Fitting a helical minibinder to a phage head closure protein

A tryptophan on a strand, next to a lysine, is the landmark of this site on a phage head closure protein from Lactobacillaceae. Facing it is a helical minibinder of 65 residues. Every structure and outcome here reflects a computer prediction, not an experiment.

Target: MAQQLFKPSDLVHKVVFEKSKTDYNPVNGNPIIDYETLFTKWGAPKRRTITQQYQIAGTSLEDTIVIGVRHDERIIKGIGVFYDGVHYDIEDVSADDSNNYITYDLITVKEVKKNG

Starting binder: QNSLEEQEQLLNQYFMRRMSKLQDEAEEKIASGMSEEEADAEYPQAARPLLAEYDRAMAAIRRSQ

Computed backbone of the complex, before any changes:
């Protein structure tokens, strides 16, 4: 029998999907990043196991988290996420293939750092 | 007679469907012109009593084993 990924009490986290635009300061050439909200979902973080966390240590995925939201075809790699006060880029999107009536997307997101 | 684990899973499925319906309703209102500020307040307010009901039902199942 398939295990449930989330329980009802988990689905209280606001997840904002956004588009970023990079402009440049005309005086010094530094990038200026603006964010525009595309849509909002309510979801939950998916915790990695200790073993999974060790497996990604030192890789490009080390600073990523996984967030689950209800399936939406607009959720694709290349858009941003604002979650818990932090801006992220979507690195991967996978659908939850459970046997219930509700399909969730699991999005792996990486924190947008100020200087690379 | 369902095991405790099976009863908990069924309860989770039932309330997950009800939570999903609340999200559908909120998204429909935004699509119809409700401001994001208003929608941000509406979903958690609607969810709160539903989650309280879930917590009570879960506690009752665990006490009845």
């Amino acid at each position: 029998m398939a295990q449930q990924l989330f329980k009802p009490s988990d689905l209280v986290h606001k997840v904002v999907f956004e588009k970023s635009k990079t402009d440049y300061n005309p005086v010094n050439g530094n990038p200026i990043i603006d964010y525009e909200t595309l849509f909002t979902k309510w979801g939950a973080p998916k915790r990695r196991t200790i073993t999974q966390q060790y497996q990604i240590a030192g890789t490009s995925l080390e600073d990523t988290i996984v967030i689950g939201v209800r399936h939406d075809e607009r959720i694709i790699k290349g858009i941003g996420v604002f979650y818990d006060g932090v801006h992220y880029d979507i690195e991967d999107v996978s659908a939850d293939d459970s046997n219930n009536y509700i399909t969730y997307d699991l999005i792996t997101v990486k924190e947008v750092k100020k200087n690379g | 007679q369902n095991s405790l684990e099976e009863q908990e899973q069924l309860l989770n499925q039932y309330f997950m469907r009800r939570m999903s319906k609340l999200q559908d309703e909120a998204e429909e209102k935004i699509a119809s012109g409700m401001s994001e500020e208003e929608a941000d307040a509406e979903y958690p307010q609607a969810a709160r009593p539903l989650l309280a009901e879930y917590d009570r039902a879960m506690a009752a199942i665990r006490r009845s084993q």

Each candidate makes replacements in the reference, the best binder so far. Target residues are marked as such; all others belong to the binder.

1. Problem: What does M16H + M19Q + E27K + L51F do to the starting design? Solution: It ranks far worse, with no reliable pose. In the reference, M16, M19 and L51 gather around target P8, while E27 forms salt bridges with target K41 and R70. Polar side chains may suit the nonpolar patch poorly, and K27 would face like charges.

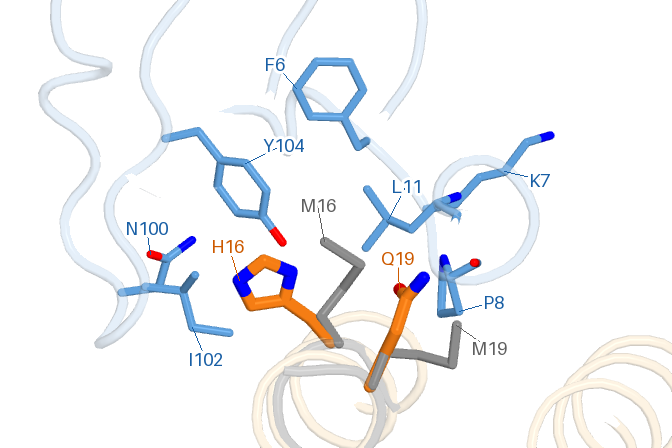
M16H and M19Q, overlaid on the earlier pose near target P8, L11 and Y104, with old side chains gray, new ones orange and target residues blue. Throughout, dashed lines are the polar contacts of just the one model drawn; some don't hold up in repeat predictions, and the text doesn't count them.

2. Problem: How does S20D + Y43V, one replacement per helix, fare? Solution: Predicted binding is reduced, and the placement is uncertain. The original S20 hydrogen-bonds to target R70. Y43 lies against target W42 and hydrogen-bonds to the target backbone at L11, which valine's side chain cannot do.

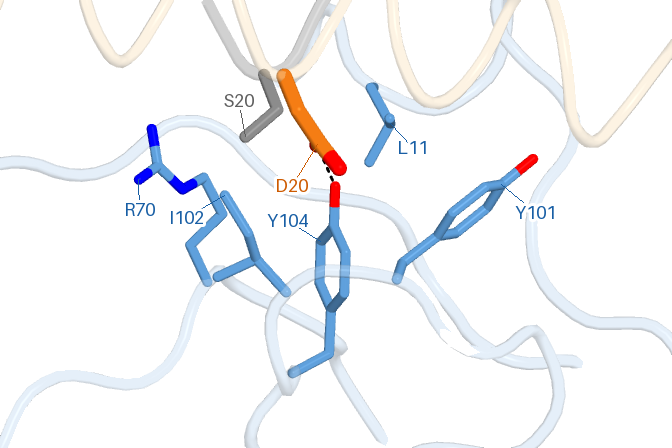
S20D near target R70 and I102.

3. Problem: What about S20A + Q23E in the first helix? Solution: This ranks far better and becomes the reference. A20 trades a hydrogen bond to target R70 for packing against it. E23 keeps glutamine's bond to the target W42 backbone and adds a salt bridge with R70, a plausible source of the gain. E27 switches its pairing to target R74.

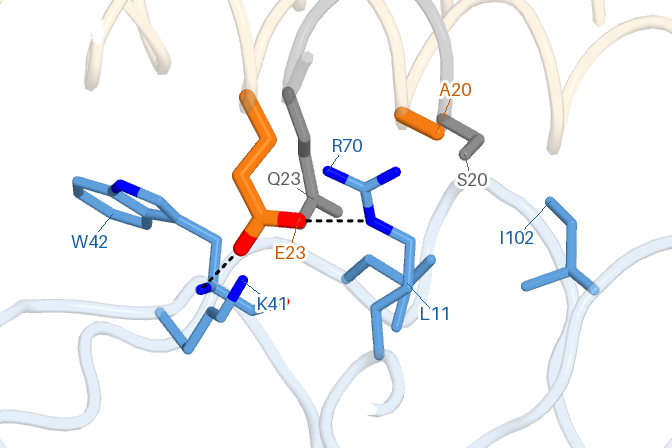
Q23E and S20A beside target K41, W42 and R70.

4. Problem: Where does Q9L + E23D + D24Y + Y43L lead? Solution: A much weaker binder is expected, and no convincing complex emerges. E23 and D24 both pair with target R70 in the reference; one is now shortened and the other uncharged. Leucine also lacks the hydroxyl Y43 offers the target backbone.

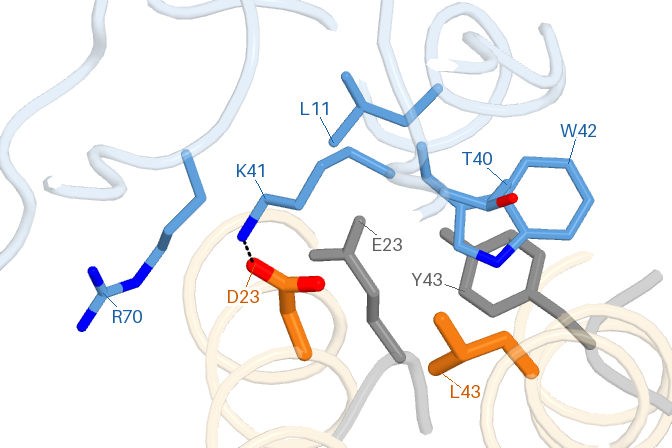
E23D and Y43L near target L11, W42 and R70.

5. Problem: What happens with E6M + R17P + P44K? Solution: Predicted binding is improved, and all three are kept. Arginine 17 touches only target Y101, whereas proline also meets target I102, so a compact nonpolar ring may suit this loop. M6 has no steady contact, and K44 grazes target V12, giving up proline's packing on target W42. A26 now touches that tryptophan.

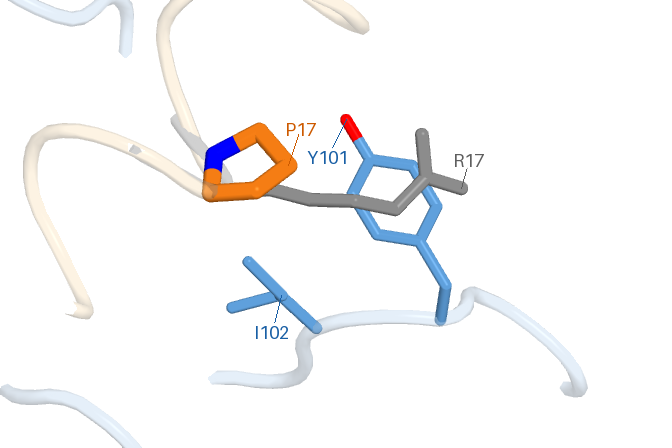
R17P beside target Y101 and I102.

6. Problem: How does the first helix take M19K + E23Q + E27R? Solution: The set is predicted to be strongly deleterious, leaving the pose unresolved. It removes the acids paired with target R70 and K41 and puts a charge where M19 covers target P8. Added positive charge probably suits this basic surface badly.

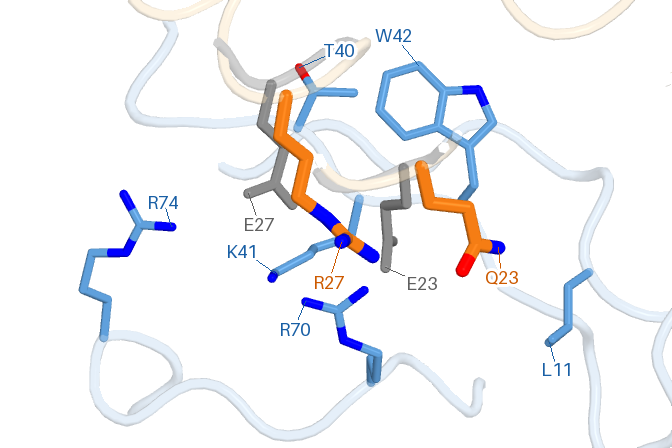
E23Q and E27R, overlaid on the earlier pose near target K41, W42 and R70.

7. Problem: What comes of E23D + D24M + E36Q + Y43H? Solution: The candidate ranks far worse and has no dependable pose. As in candidate 4, both partners of target R70 change along with Y43, so their effects cannot be separated. E36, which rests against target K14, also loses its charge.

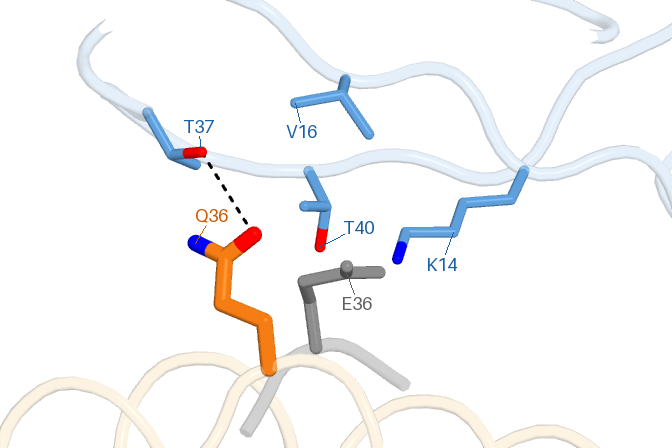
E36Q near target K14 and T40.

8. Problem: What is the effect of A20V + E36R? Solution: Predicted binding is sharply reduced. V20 packs on target R70 and I102 but loses alanine's backbone hydrogen bond to R70. R36 leaves target K14 for target T37 and the L38 backbone, perhaps repelled by the lysine. M16 also slips off target Y104.

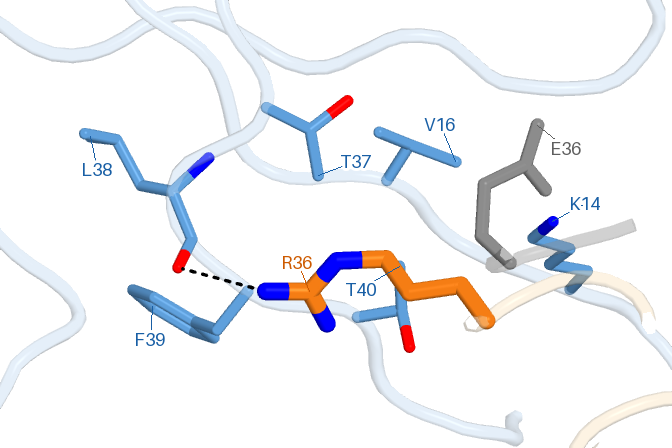
E36R among target K14, T37 and L38.

9. Problem: How does Q9N + Q13M + Y54W + D55Y compare? Solution: It is expected to be a stronger binder and takes over as reference. W54 extends tyrosine's contact with target P8 to K7 and S9, and Y55 reaches target S9 where aspartate had no steady partner. M13 adds target M1 to its contact with Y101, while N9 only brushes target Q3. Broader packing probably helps.

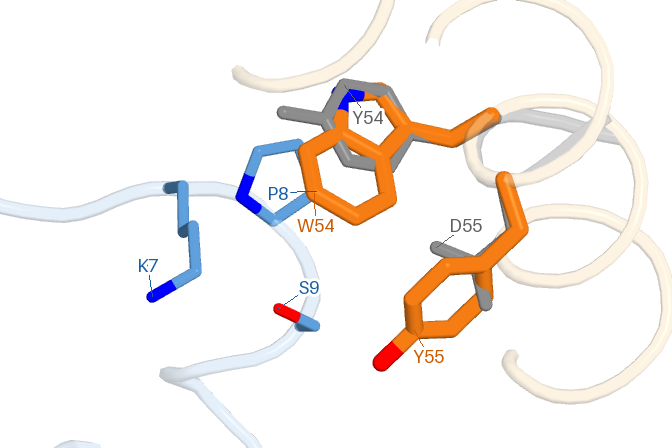
Y54W and D55Y beside target K7, P8 and S9.

10. Problem: What follows from N12W + P17M + Y55L? Solution: The design ranks worse. W12 turns glancing contacts into packing on target Q4, F6 and K7, with a hydrogen bond to the F6 backbone. However, M17 loses target Y101 and scarcely reaches I102, and positions 54 and 55 both release target S9. Those losses may outweigh the gain.

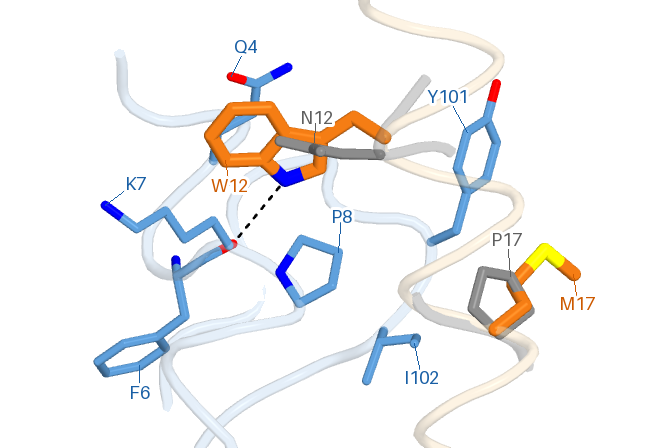
N12W and P17M near target F6, Y101 and I102.

11. Problem: What does M16L + A20S + A39S bring? Solution: Predicted binding is essentially unchanged, so the reference stays. L16 keeps target K7 and P8 and gains Q4, but loses F6, L11 and Y104. S20 adds a hydrogen bond to target R70, possibly compensating. S39 drops a faint contact with target W42.

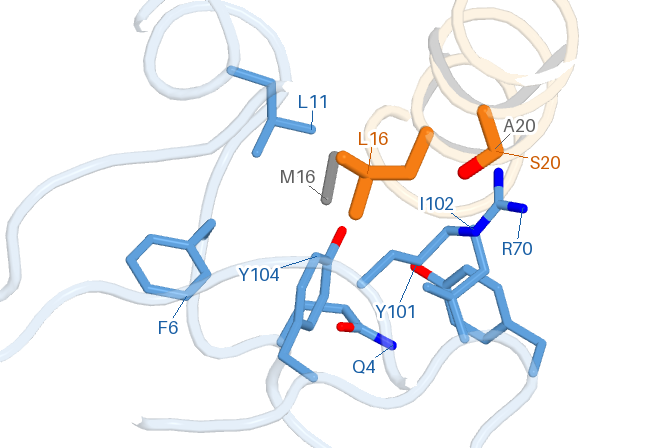
M16L and A20S near target F6, R70 and Y104.

12. Problem: How do the helices respond to P17G + A26L + L51F? Solution: Expected binding is much weaker. G17 loses target Y101 and most contact with I102, and glycine may loosen the helix. L26 still meets target W42, and F51 adds target V12 to P8 and S9. M19 leaves target P8, hinting that the extra bulk shifts the fit.

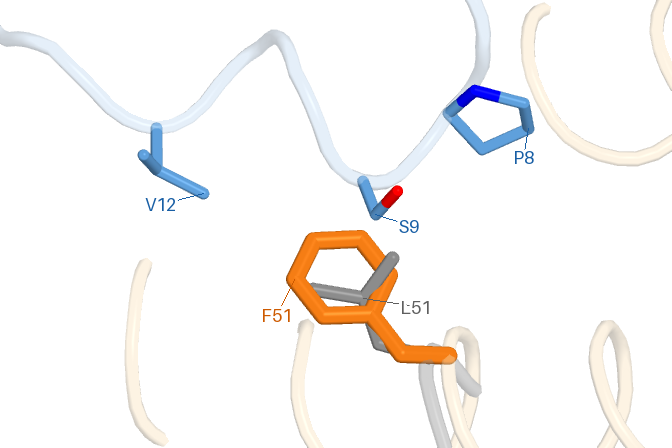
L51F beside target P8, S9 and V12.

13. Problem: What about F15A + L51R, on separate helices? Solution: The pair is predicted to be highly deleterious. Both original residues pack on target P8. A15 hardly reaches it, and R51 instead hydrogen-bonds to the target backbone at P8 and L11. Polar bonds seem a poor substitute for nonpolar cover here.

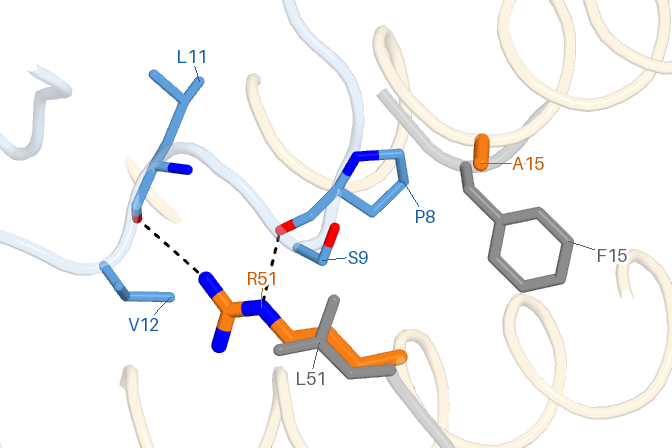
L51R and F15A around target P8 and L11.

14. Problem: What happens when three acids change, in D24E + E27L + E36N? Solution: This ranks far worse. E24 preserves the salt bridge with target R70. L27 gives up its bridge with target K41 to pack on W42, and N36 exchanges its bridge with target K14 for a hydrogen bond to T40. The lost charges probably matter, although E23 picks up target K41.

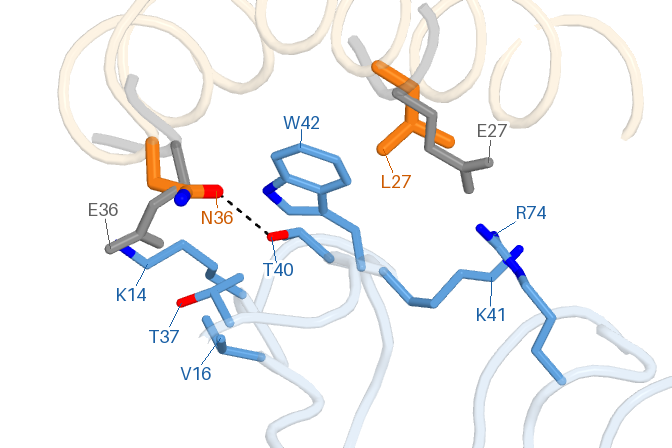
E27L and E36N near target K14, T40, K41 and W42.

15. Problem: How does E36R + K44I play out in the second helix? Solution: Predicted binding is reduced. I44 packs on target V12 and W42, where lysine made little contact, but R36 again abandons target K14 for T37. F15 also loses target P8. The charge reversal is a reasonable suspect, though never tested alone.

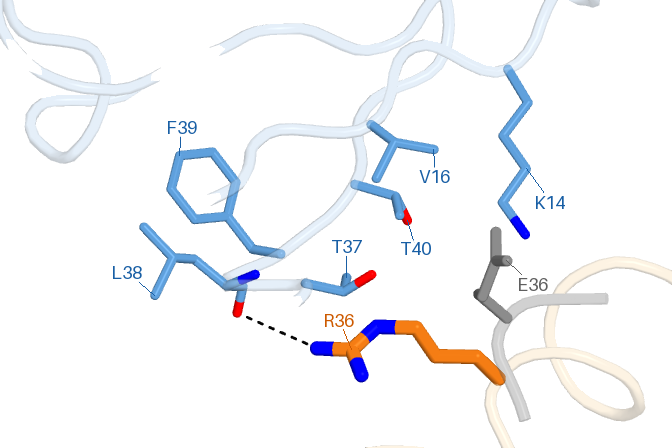
E36R near target K14 and T37.

16. Problem: Where does M13A + A20P + K44V land? Solution: It ranks far below the reference. A13 loses target M1 and Y101. P20 keeps the contacts with target R70 and adds I102, and V44 reaches target W42, but E23 loses its R70 salt bridge. A second proline may distort the first helix.

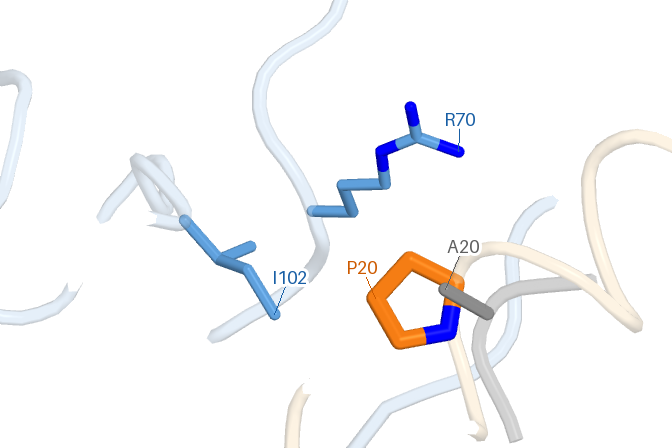
A20P beside target R70 and I102.

17. Problem: What results from M16V + E27S + D40M + K44W? Solution: Predicted binding drops steeply, with no trustworthy pose. Valine lacks the reach of M16, and serine cannot replace the salt bridge from E27 to target K41. D40, which touches target K14 and hydrogen-bonds to target W42, turns nonpolar, while W44 adds bulk nearby.

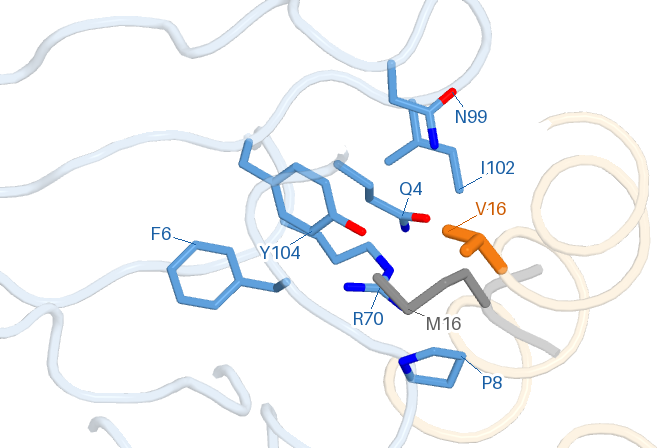
M16V near target F6, P8 and Y104.

18. Problem: And M13V + D40M + Y43F? Solution: A far weaker binder is expected, again without a settled pose. Valine shortens the side chain touching target M1 and Y101. M40 and F43 lack the groups that hydrogen-bond to target W42 and the L11 backbone, suggesting that packing alone may not suffice.

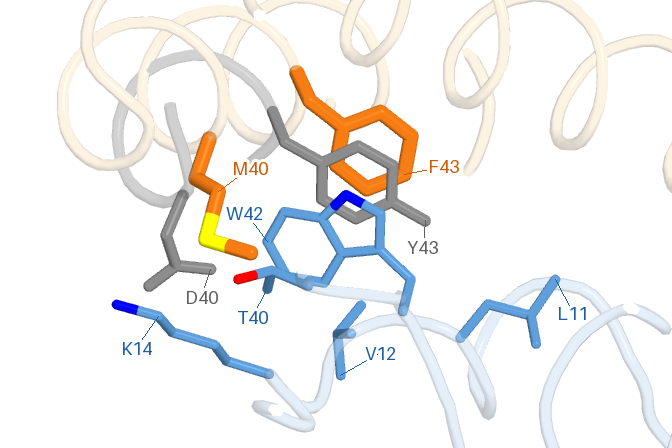
D40M and Y43F near target L11, K14 and W42.

The best design is candidate 9, which also carries the replacements from candidates 3 and 5. It ranks far better than the start, with a confidently predicted interface.

Final binder: QNSLEMQENLLNMYFMPRMAKLEDEAEEKIASGMSEEEADAEYKQAARPLLAEWYRAMAAIRRSQ

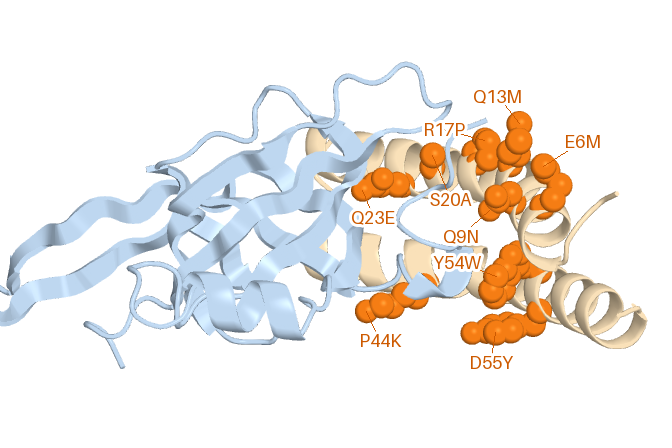
The final complex, with the target pale blue, the binder pale orange and side chains that differ from the start as orange spheres.

So what does this target want? Replacements always came in groups, so individual preferences are inferences. Around target P8 and S9, the predictions favor nonpolar and aromatic cover from F15, M16, M19, L51, W54 and Y55, with leucine apparently tolerable at 16. Near target Y101, they favor M13 and P17.

Around target W42, they favor hydrogen bonding from E23, D40 and Y43. The basic residues call for acids: E23 and D24 for target R70, E27 for target K41 and E36 for target K14. Position 20 looks best kept small, as alanine or serine. The predictions argue against neutralizing or reversing those acids, shortening E23, replacing Y43, or putting charge against target P8.